A minibinder against an ABM domain-containing protein

The binder covers a surface formed by a helix and nearby loops of an ABM domain-containing protein from Actinomycetes, where charged and polar side chains lie among nonpolar ones. All structures here are computed rather than measured, as is every verdict on whether a swap strengthens binding, weakens it or leaves it alone.

Target sequence: MTNSTSAAVPNTPVVPDVDVPVTVINTMSVPAAQRDLFLQRWRDSAQYMAAAPGFRRTRMFQAVGEAAEAVFVNVGDWDSGTSLRNALGTPEWRELTLRIQNDLDLTARPMIYHLALELAPGDVLSR

Starting binder, 63 residues: PAELIAEILSKYRDDPRLFRAARIYIFGARQQMGEEEFEEYLEELAEQLERVAEERRRRRRRN

Structure prediction before any mutation:
Amino acid sequence: MTNSTSAAVPNTPVVPDVDVPVTVINTMSVPAAQRDLFLQRWRDSAQYMAAAPGFRRTRMFQAVGEAAEAVFVNVGDWDSGTSLRNALGTPEWRELTLRIQNDLDLTARPMIYHLALELAPGDVLSR
Amino acid sequence: PAELIAEILSKYRDDPRLFRAARIYIFGARQQMGEEEFEEYLEELAEQLERVAEERRRRRRRN
């Protein structure tokens, strides 16, 4: 199967160059046997992100239950789409992701979001 | 740049993980860069791919 240069690469998000906060939500899976290696490699990527300008935080969630695949959702918050784009566009980030792709049978589906609504116990939404 | 693209893809033809990664980065970058910048990008990518491939070969020999 051949993809041409004019075709979009599947499941690769376009990071907007905007000066507003964004959240990356990345749904990932690996075979269950690769779970520990995945988390080890993710720590390297998280350490890179923690040092990047505009990084706010990241949280990794693992799906509950037993399955042939280990499923994760990573939720990363950034000061701006610009700061996220700058962090993802470096040779250092590329090498980290190449190692993850090389070492694991990883499926990843990242998407970029704005916060639309947040409510906590006791909050009252404004009109 | 066509020759360097072909060299990279041919080198990893039998390595599905690196072949897929190489295609993603090559064709994504081609749409976003001028020719001189793209050639520099390809040279750096080739070095990174080989470094990652060599590290995997070392780990497999230790098992």

At the start, the binder's second helix sets R17 against target D105 and Y25 against target R94 and L98. Its third helix forms salt bridges with target R94, E95, R99 and D103. Every swap is in the binder, and each step is compared with the baseline, the best design so far.

Step 1 is L18H/E44M. L18, in the second helix, rests against target N102, while E44, in the third, touches target P91 and pairs with R94. The variant ranks worse and is dropped. It cannot be placed reliably on the target, so the loss of the acid facing R94 is only a possible cause.

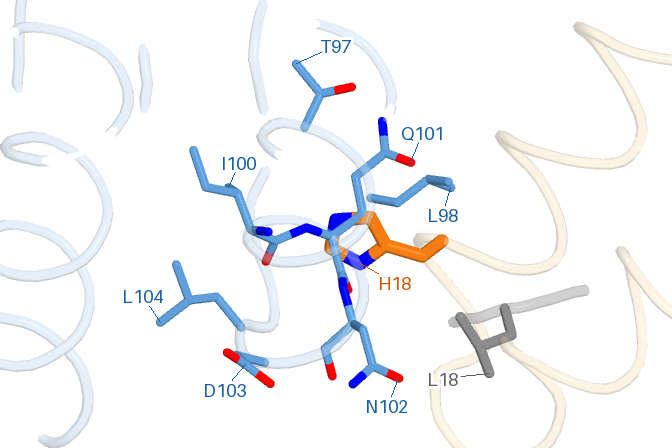
L18H near target N102, laid onto the earlier pose, with the old side chain gray, the new one orange and target residues blue. Here and below, any dashes link polar atoms that lie close in one sampled model; the text follows the consensus of the predictions, so the two can differ.

Step 2 is R17K/Q31Y/Y41Q. R17 hydrogen-bonds to the target backbone at N102 and D103 and pairs with D105, Q31 has no steady partner, and Y41 leans on target R94. The ranking is about level, and the baseline stays. In a shifted pose, K17 keeps the salt bridge and Y31 reaches target V14, but binder positions 41 and 44 both lose R94. Gains and losses may cancel.

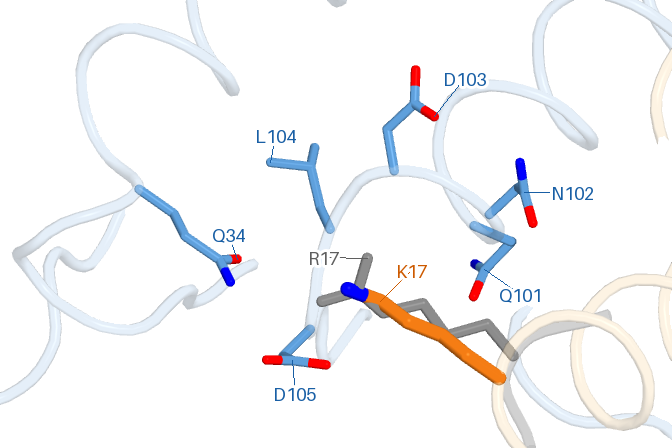
R17K with target N102, D103, L104 and D105.

Step 3 is R30V/R56K. R30, in the second helix, makes no lasting contact, and R56, in the third, hydrogen-bonds to both the side chain and backbone of target N102. Predicted binding is stronger, and both swaps carry forward. V30 finds no partner either, and K56 keeps only the side-chain bond, so the contacts do not explain the gain.

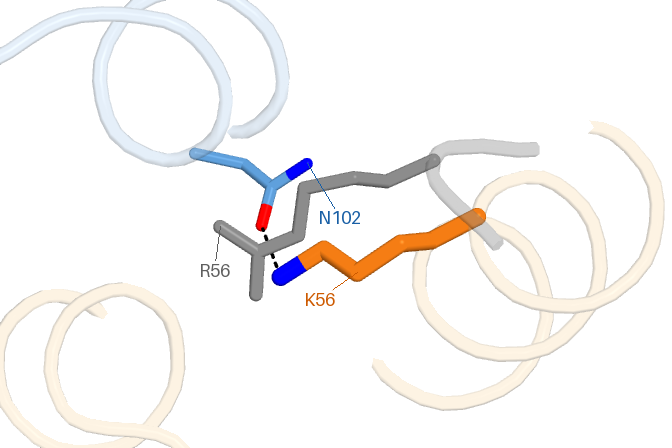
R56K beside target N102.

Step 4 is G28L/Q32I, both in the second helix. G28 has no steady contact, and Q32 only grazes target V14. This design ranks far better and becomes the baseline. The pose shifts, with L28 against target L88, P110 and I112, and I32 against target P16, G81, R85 and I112. Binder R20 also gains target D105 and the L106 backbone. Covering a largely nonpolar patch with aliphatic side chains probably drives the gain, though neither swap is tested alone.

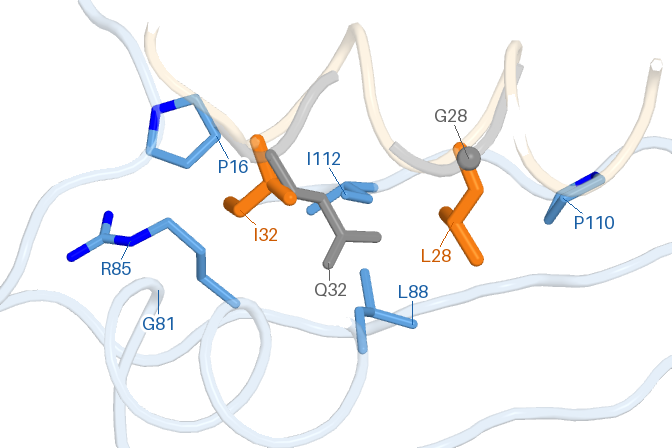
G28L/Q32I among target P16, R85, L88, P110 and I112, with the old binder laid onto the new pose.

Step 5 is R20K/I24F, earlier in the same helix. R20 pairs with target D105 and bonds to the L106 backbone, and I24 lies on target A108 and P110. Predicted binding is essentially unchanged, so neither swap is kept. K20 merely rests against L106, while F24 keeps both partners and adds target W93. Extra nonpolar contact may offset the lost polar bonds.

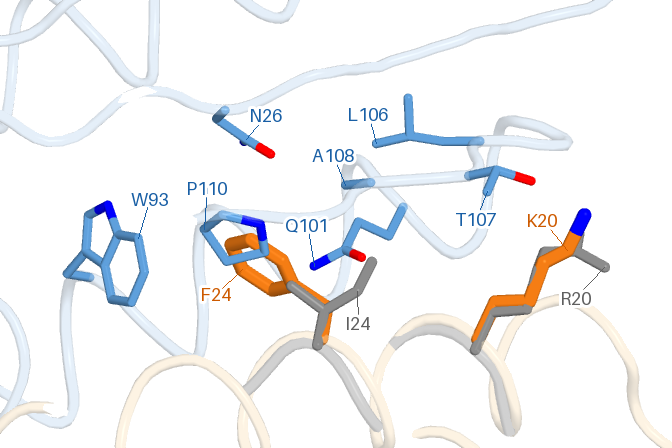
R20K/I24F with target W93, L106, A108 and P110.

Step 6 is F27I/V52T. F27, in the second helix, covers target strand residues P110 and M111, and V52, in the third, meets target L98, R99 and N102. The pair ranks far worse and is discarded. I27 retains only P110, and T52 just brushes L98 and N102. Nonpolar contact thins at both sites, and either could be responsible.

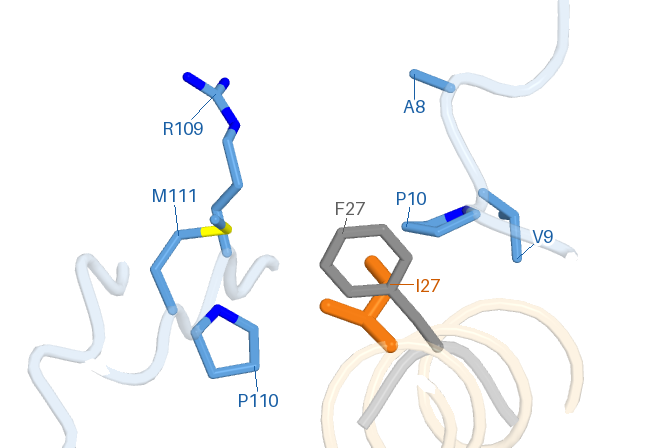
F27I near target R109, P110 and M111.

Step 7 is F27W/E44Y, changing the ring on target P110 and M111 and the acid paired with target R94. Predicted binding is much weaker, and the baseline holds. No dependable pose emerges. Tyrosine cannot replace a salt bridge, but its effect cannot be separated from that of the larger ring at 27.

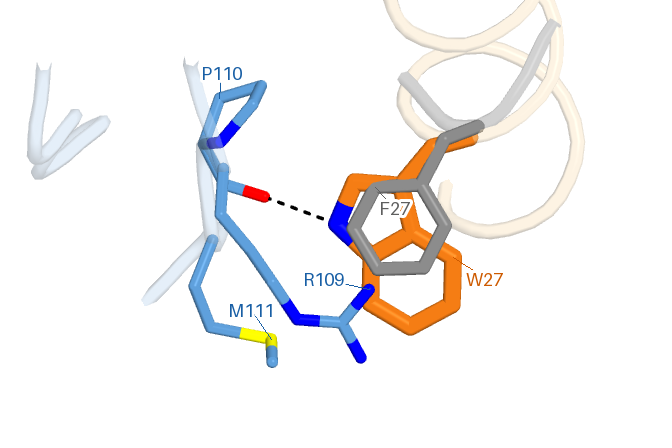
F27W beside target R109, P110 and M111.

Step 8 is I24Y/K56D. I24 sits on target A108 and P110, and K56 hydrogen-bonds to target N102. The result ranks far worse and is set aside. Y24 keeps its partners and adds target T97, but D56 loses contact, and binder R17 loses its bonds to the target backbone. An acid may be unwelcome near target D103, or the tyrosine hydroxyl may fit poorly where phenylalanine was tolerated.

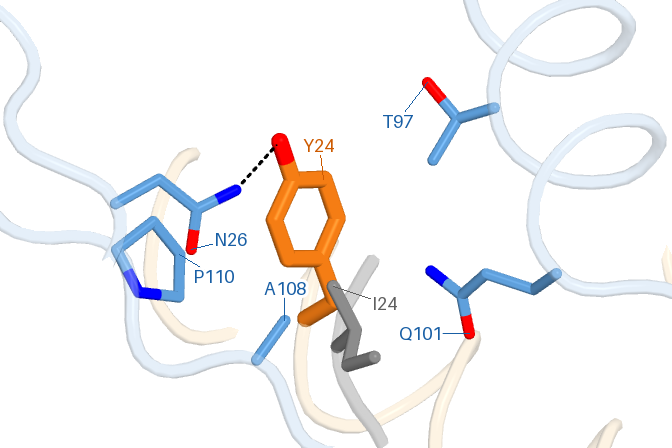
I24Y with target T97, A108 and P110.

Step 9 is L28W/I32V/E44H. L28 and I32 cover the patch around target L88 and I112, and E44 pairs with target R94. Predicted binding weakens, and nothing is carried forward. W28 reaches target V24 but loses I112, the shorter V32 retains only target R85, and H44 hardly meets R94. Poorer coverage of the patch and the missing salt bridge are both plausible causes.

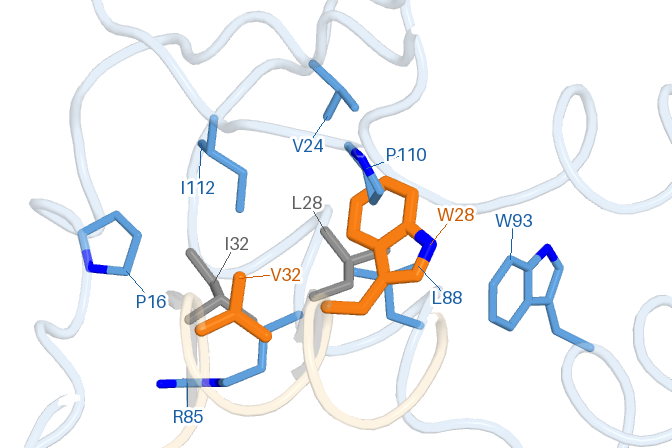
L28W/I32V among target V24, R85, L88, P110 and I112.

Step 10 is R20K/I24L. Again R20 starts on target D105 and L106, and I24 on target A108 and P110. The variant ranks far worse, leaving the baseline in place. K20 makes only glancing contact, L24 keeps the same partners, and binder Y25 loses a hydrogen bond to target Q101. Only position 24 differs from step 5, so alongside K20, phenylalanine is favored over leucine, perhaps because it reaches target W93.

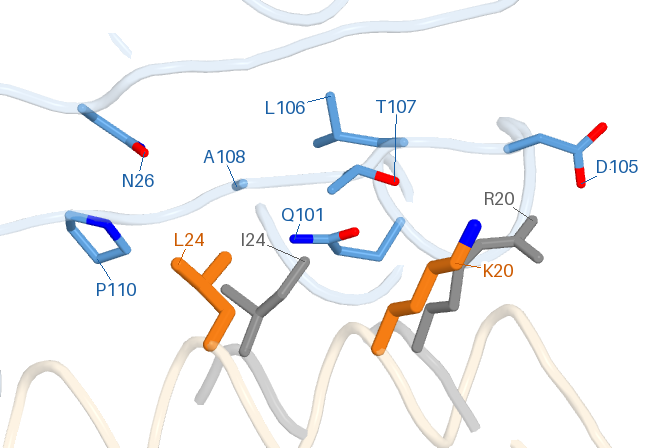
R20K/I24L with target D105, L106, A108 and P110.

Step 11 is Q31R/E37R. Q31, in the second helix, hydrogen-bonds to the target backbone at P110 and I112, and E37, in the third, pairs with target R85. Predicted binding falls sharply, and both swaps are dropped. R31 only touches target M111, while R37 bonds to the target G89 backbone but sits near R94. Losing an amide suited to the strand's backbone and bringing positive charges together could each hurt.

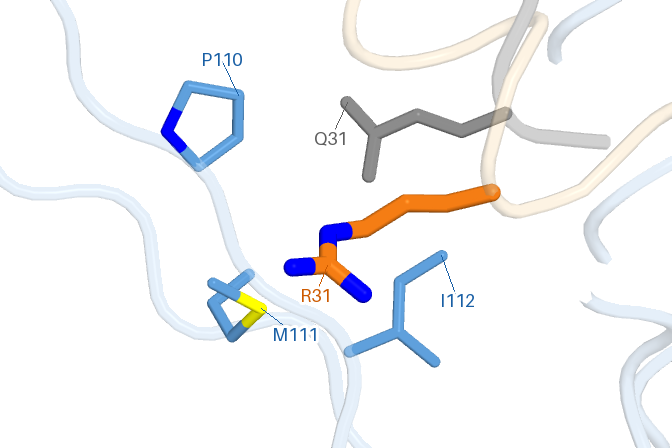
Q31R beside target P110, M111 and I112.

Step 12 is A29Y/V30R/Q48V. A29 and V30 have no steady partners, while Q48, in the third helix, hydrogen-bonds to target R94, E95 and the P91 backbone. The trio ranks better and is the new baseline. Y29 bonds to target R94, the restored R30 skims target P10 and P13, and V48 nestles against target R94, E95 and L98. A snugger fit along the target helix may outweigh the lost hydrogen bonds, though no single swap can take the credit.

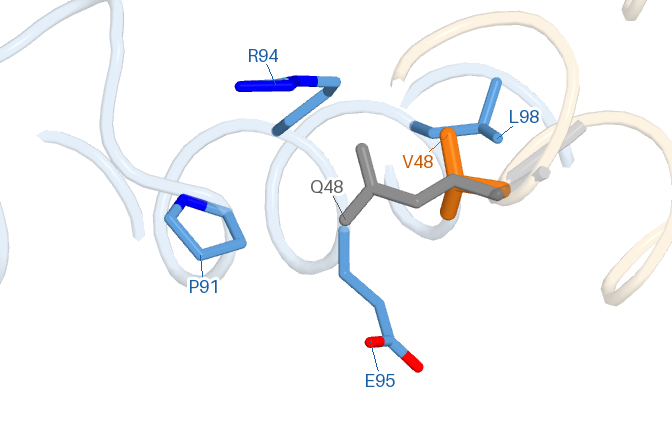
Q48V with target P91, R94, E95 and L98.

Step 13 is F27N/Y29A. F27 now spans target R109, P110 and M111, and Y29 bonds to target R94. Without these rings the design ranks far worse and is not kept. N27 scarcely reaches P110, A29 has no stable contact, and binder Y25 loses target W93 and R94. The smaller side chains probably leave too much surface uncovered.

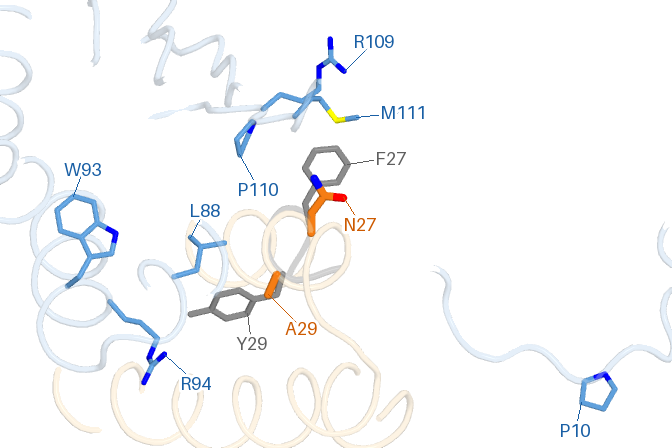
F27N/Y29A near target R94, R109, P110 and M111.

Step 14 is F27W/Y29V/Y41E. F27 lies along target R109 to M111, Y29 bonds to target R94, and Y41 touches target G89. The ranking hardly moves, and the baseline stands. W27 covers P110 and M111 and bonds to the P110 backbone, V29 meets target L88, and E41 pairs with R94. Tryptophan can thus be accommodated at 27, which casts suspicion on E44Y in step 7, although the backgrounds differ.

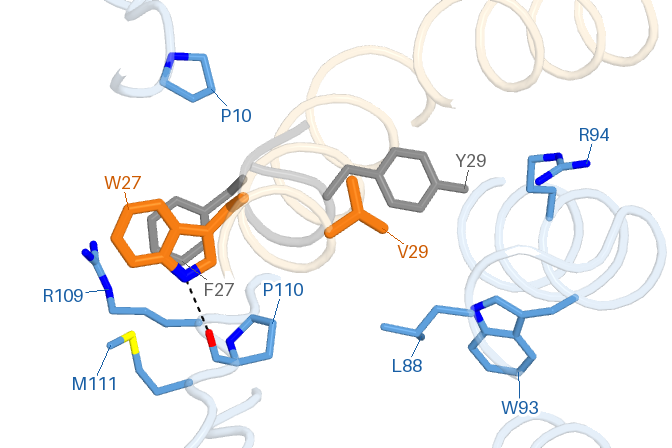
F27W/Y29V with target L88, R94, P110 and M111.

Step 15 is Y41E/V52I, both in the third helix. Y41 touches target G89, and V52 meets target L98, R99 and N102. Predicted binding strengthens, and both swaps join the baseline. E41 forms a salt bridge with target R94, I52 keeps valine's partners, and binder Y29 now bonds to the target L88 backbone. Another acid beside R94 and a fuller aliphatic side chain at 52 may both help.

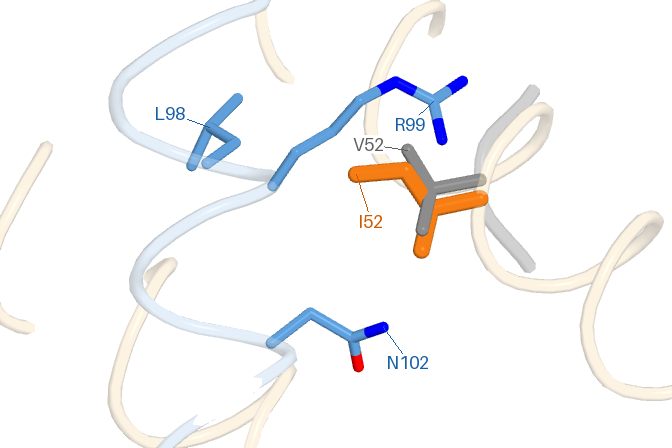
V52I beside target L98, R99 and N102.

Step 16 is L28F/R30M. L28 contacts target L88, P110 and I112, and R30 only grazes target P13. The variant ranks about even with the baseline and is not adopted. F28 adds target V24 to leucine's partners, and the backbone of M30 bonds to that of target V14. The patch seems to have room for a phenyl ring, with no evident benefit.

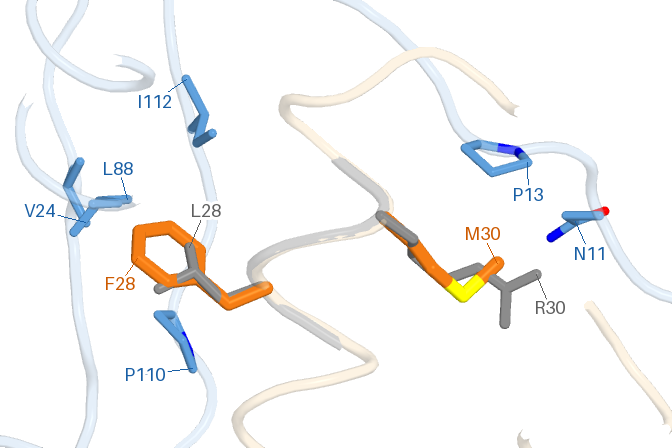
L28F/R30M with target P13, V24, L88, P110 and I112.

Step 17 is Y25W/E41W. Y25 bonds to target R94 and rests on L98, and E41 pairs with that same arginine. This one ranks worse, so the baseline is unchanged. W25 spreads over target L88, R94, T97 and L98 and bonds to Q101, while W41 meets target R85, L88 and G89. The salt bridge is gone, however, and binder Y29 loses L88, suggesting that the bulky rings displace useful contacts.

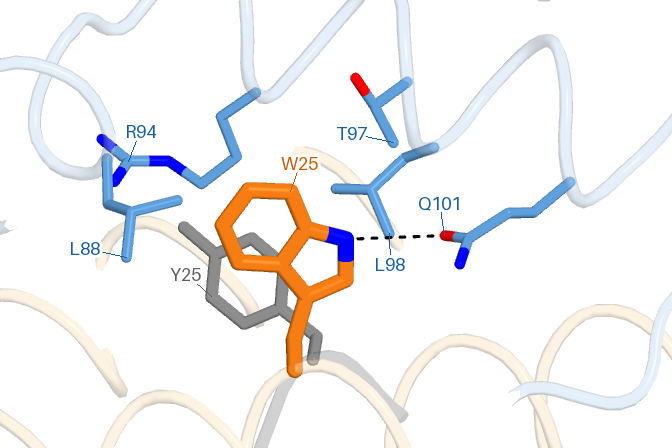
Y25W among target L88, R94, T97, L98 and Q101.

Step 18 is Y29M/I32Q/E44Y. Y29 holds target L88, I32 sits among target P16, G81, L84, R85 and I112, and E44 pairs with target R94. Predicted binding is far weaker, and the swaps are discarded. The pose is too uncertain to read contacts from. A polar amide at 32 and the lost charge at 44 are candidate causes, as is the missing ring at 29.

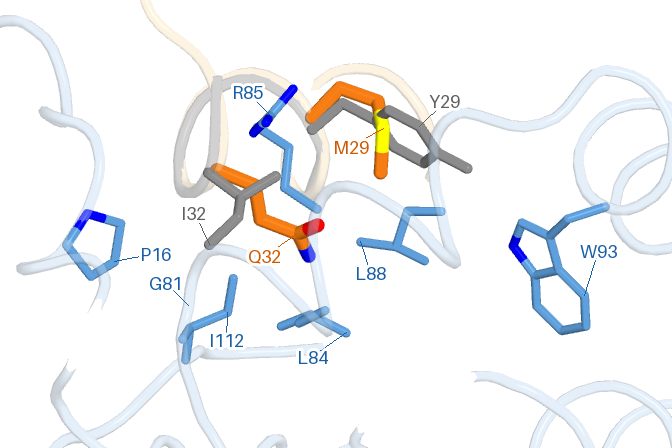
Y29M/I32Q laid onto the earlier pose, near target P16, L84, R85, L88 and I112.

Step 19 is R20W/L28F. R20 engages target D105 and the L106 backbone, and L28 lies on target L88, P110 and I112. Predicted binding stays about the same, and so the baseline remains. W20 trades the polar bonds for contact with target T107, and F28 adds target V24 and L84. Either the salt bridge is dispensable here or the added packing makes up for it.

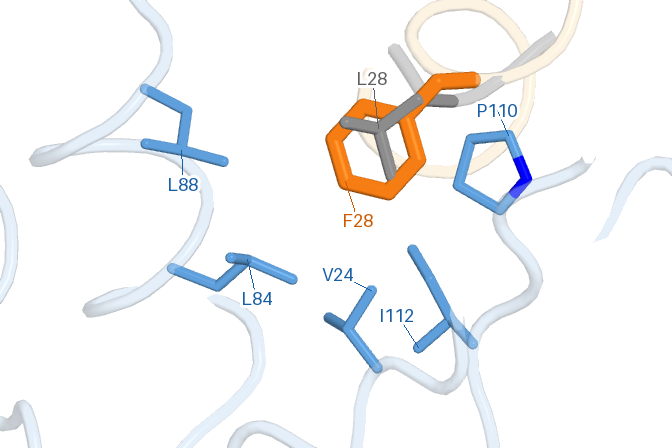
L28F among target V24, L84, L88, P110 and I112.

The best design overall comes from step 15. It carries G28L/A29Y/Q32I/Y41E/Q48V/V52I/R56K, ranks far better than the start and has a confidently predicted interface.

Final binder: PAELIAEILSKYRDDPRLFRAARIYIFLYRQIMGEEEFEEELEELAEVLERIAEEKRRRRRRN

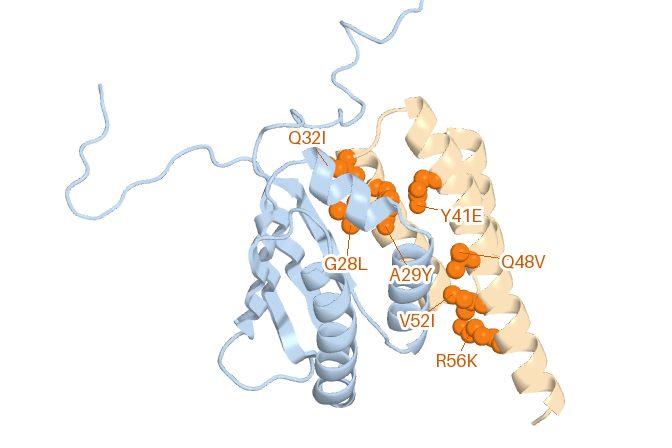
The final complex, with the target pale blue, the binder pale orange and side chains that differ from the start as orange spheres.

The predictions favor a second helix that covers the nonpolar patch around target L88, P110 and I112. Binder L28 and I32 together bring the largest gain, and phenylalanine is tolerated at 28. Along the target strand, the favored designs have an aromatic ring at binder position 27, isoleucine or phenylalanine at 24, and glutamine at 31 to bond with the backbone. Binder Y25 and Y29 add hydrogen bonds to target R94 and L88. Binder R17 and R20 meet the loop around target D105, though each can be replaced in some combinations.

On the third helix, the predictions favor acids at 37, 41 and 44 facing target R85 and R94, branched aliphatic side chains at 48 and 52 around target L98, and lysine at 56 by target N102. Since the swaps come in groups, the cautions are inferences. Every variant that gives up binder E44 ranks worse or far worse. The predictions also disfavor designs with a smaller, nonaromatic residue at 27, a shorter or polar one at 32, leucine or tyrosine at 24, tryptophans at both 25 and 41, or a reversed charge at 37 or 56.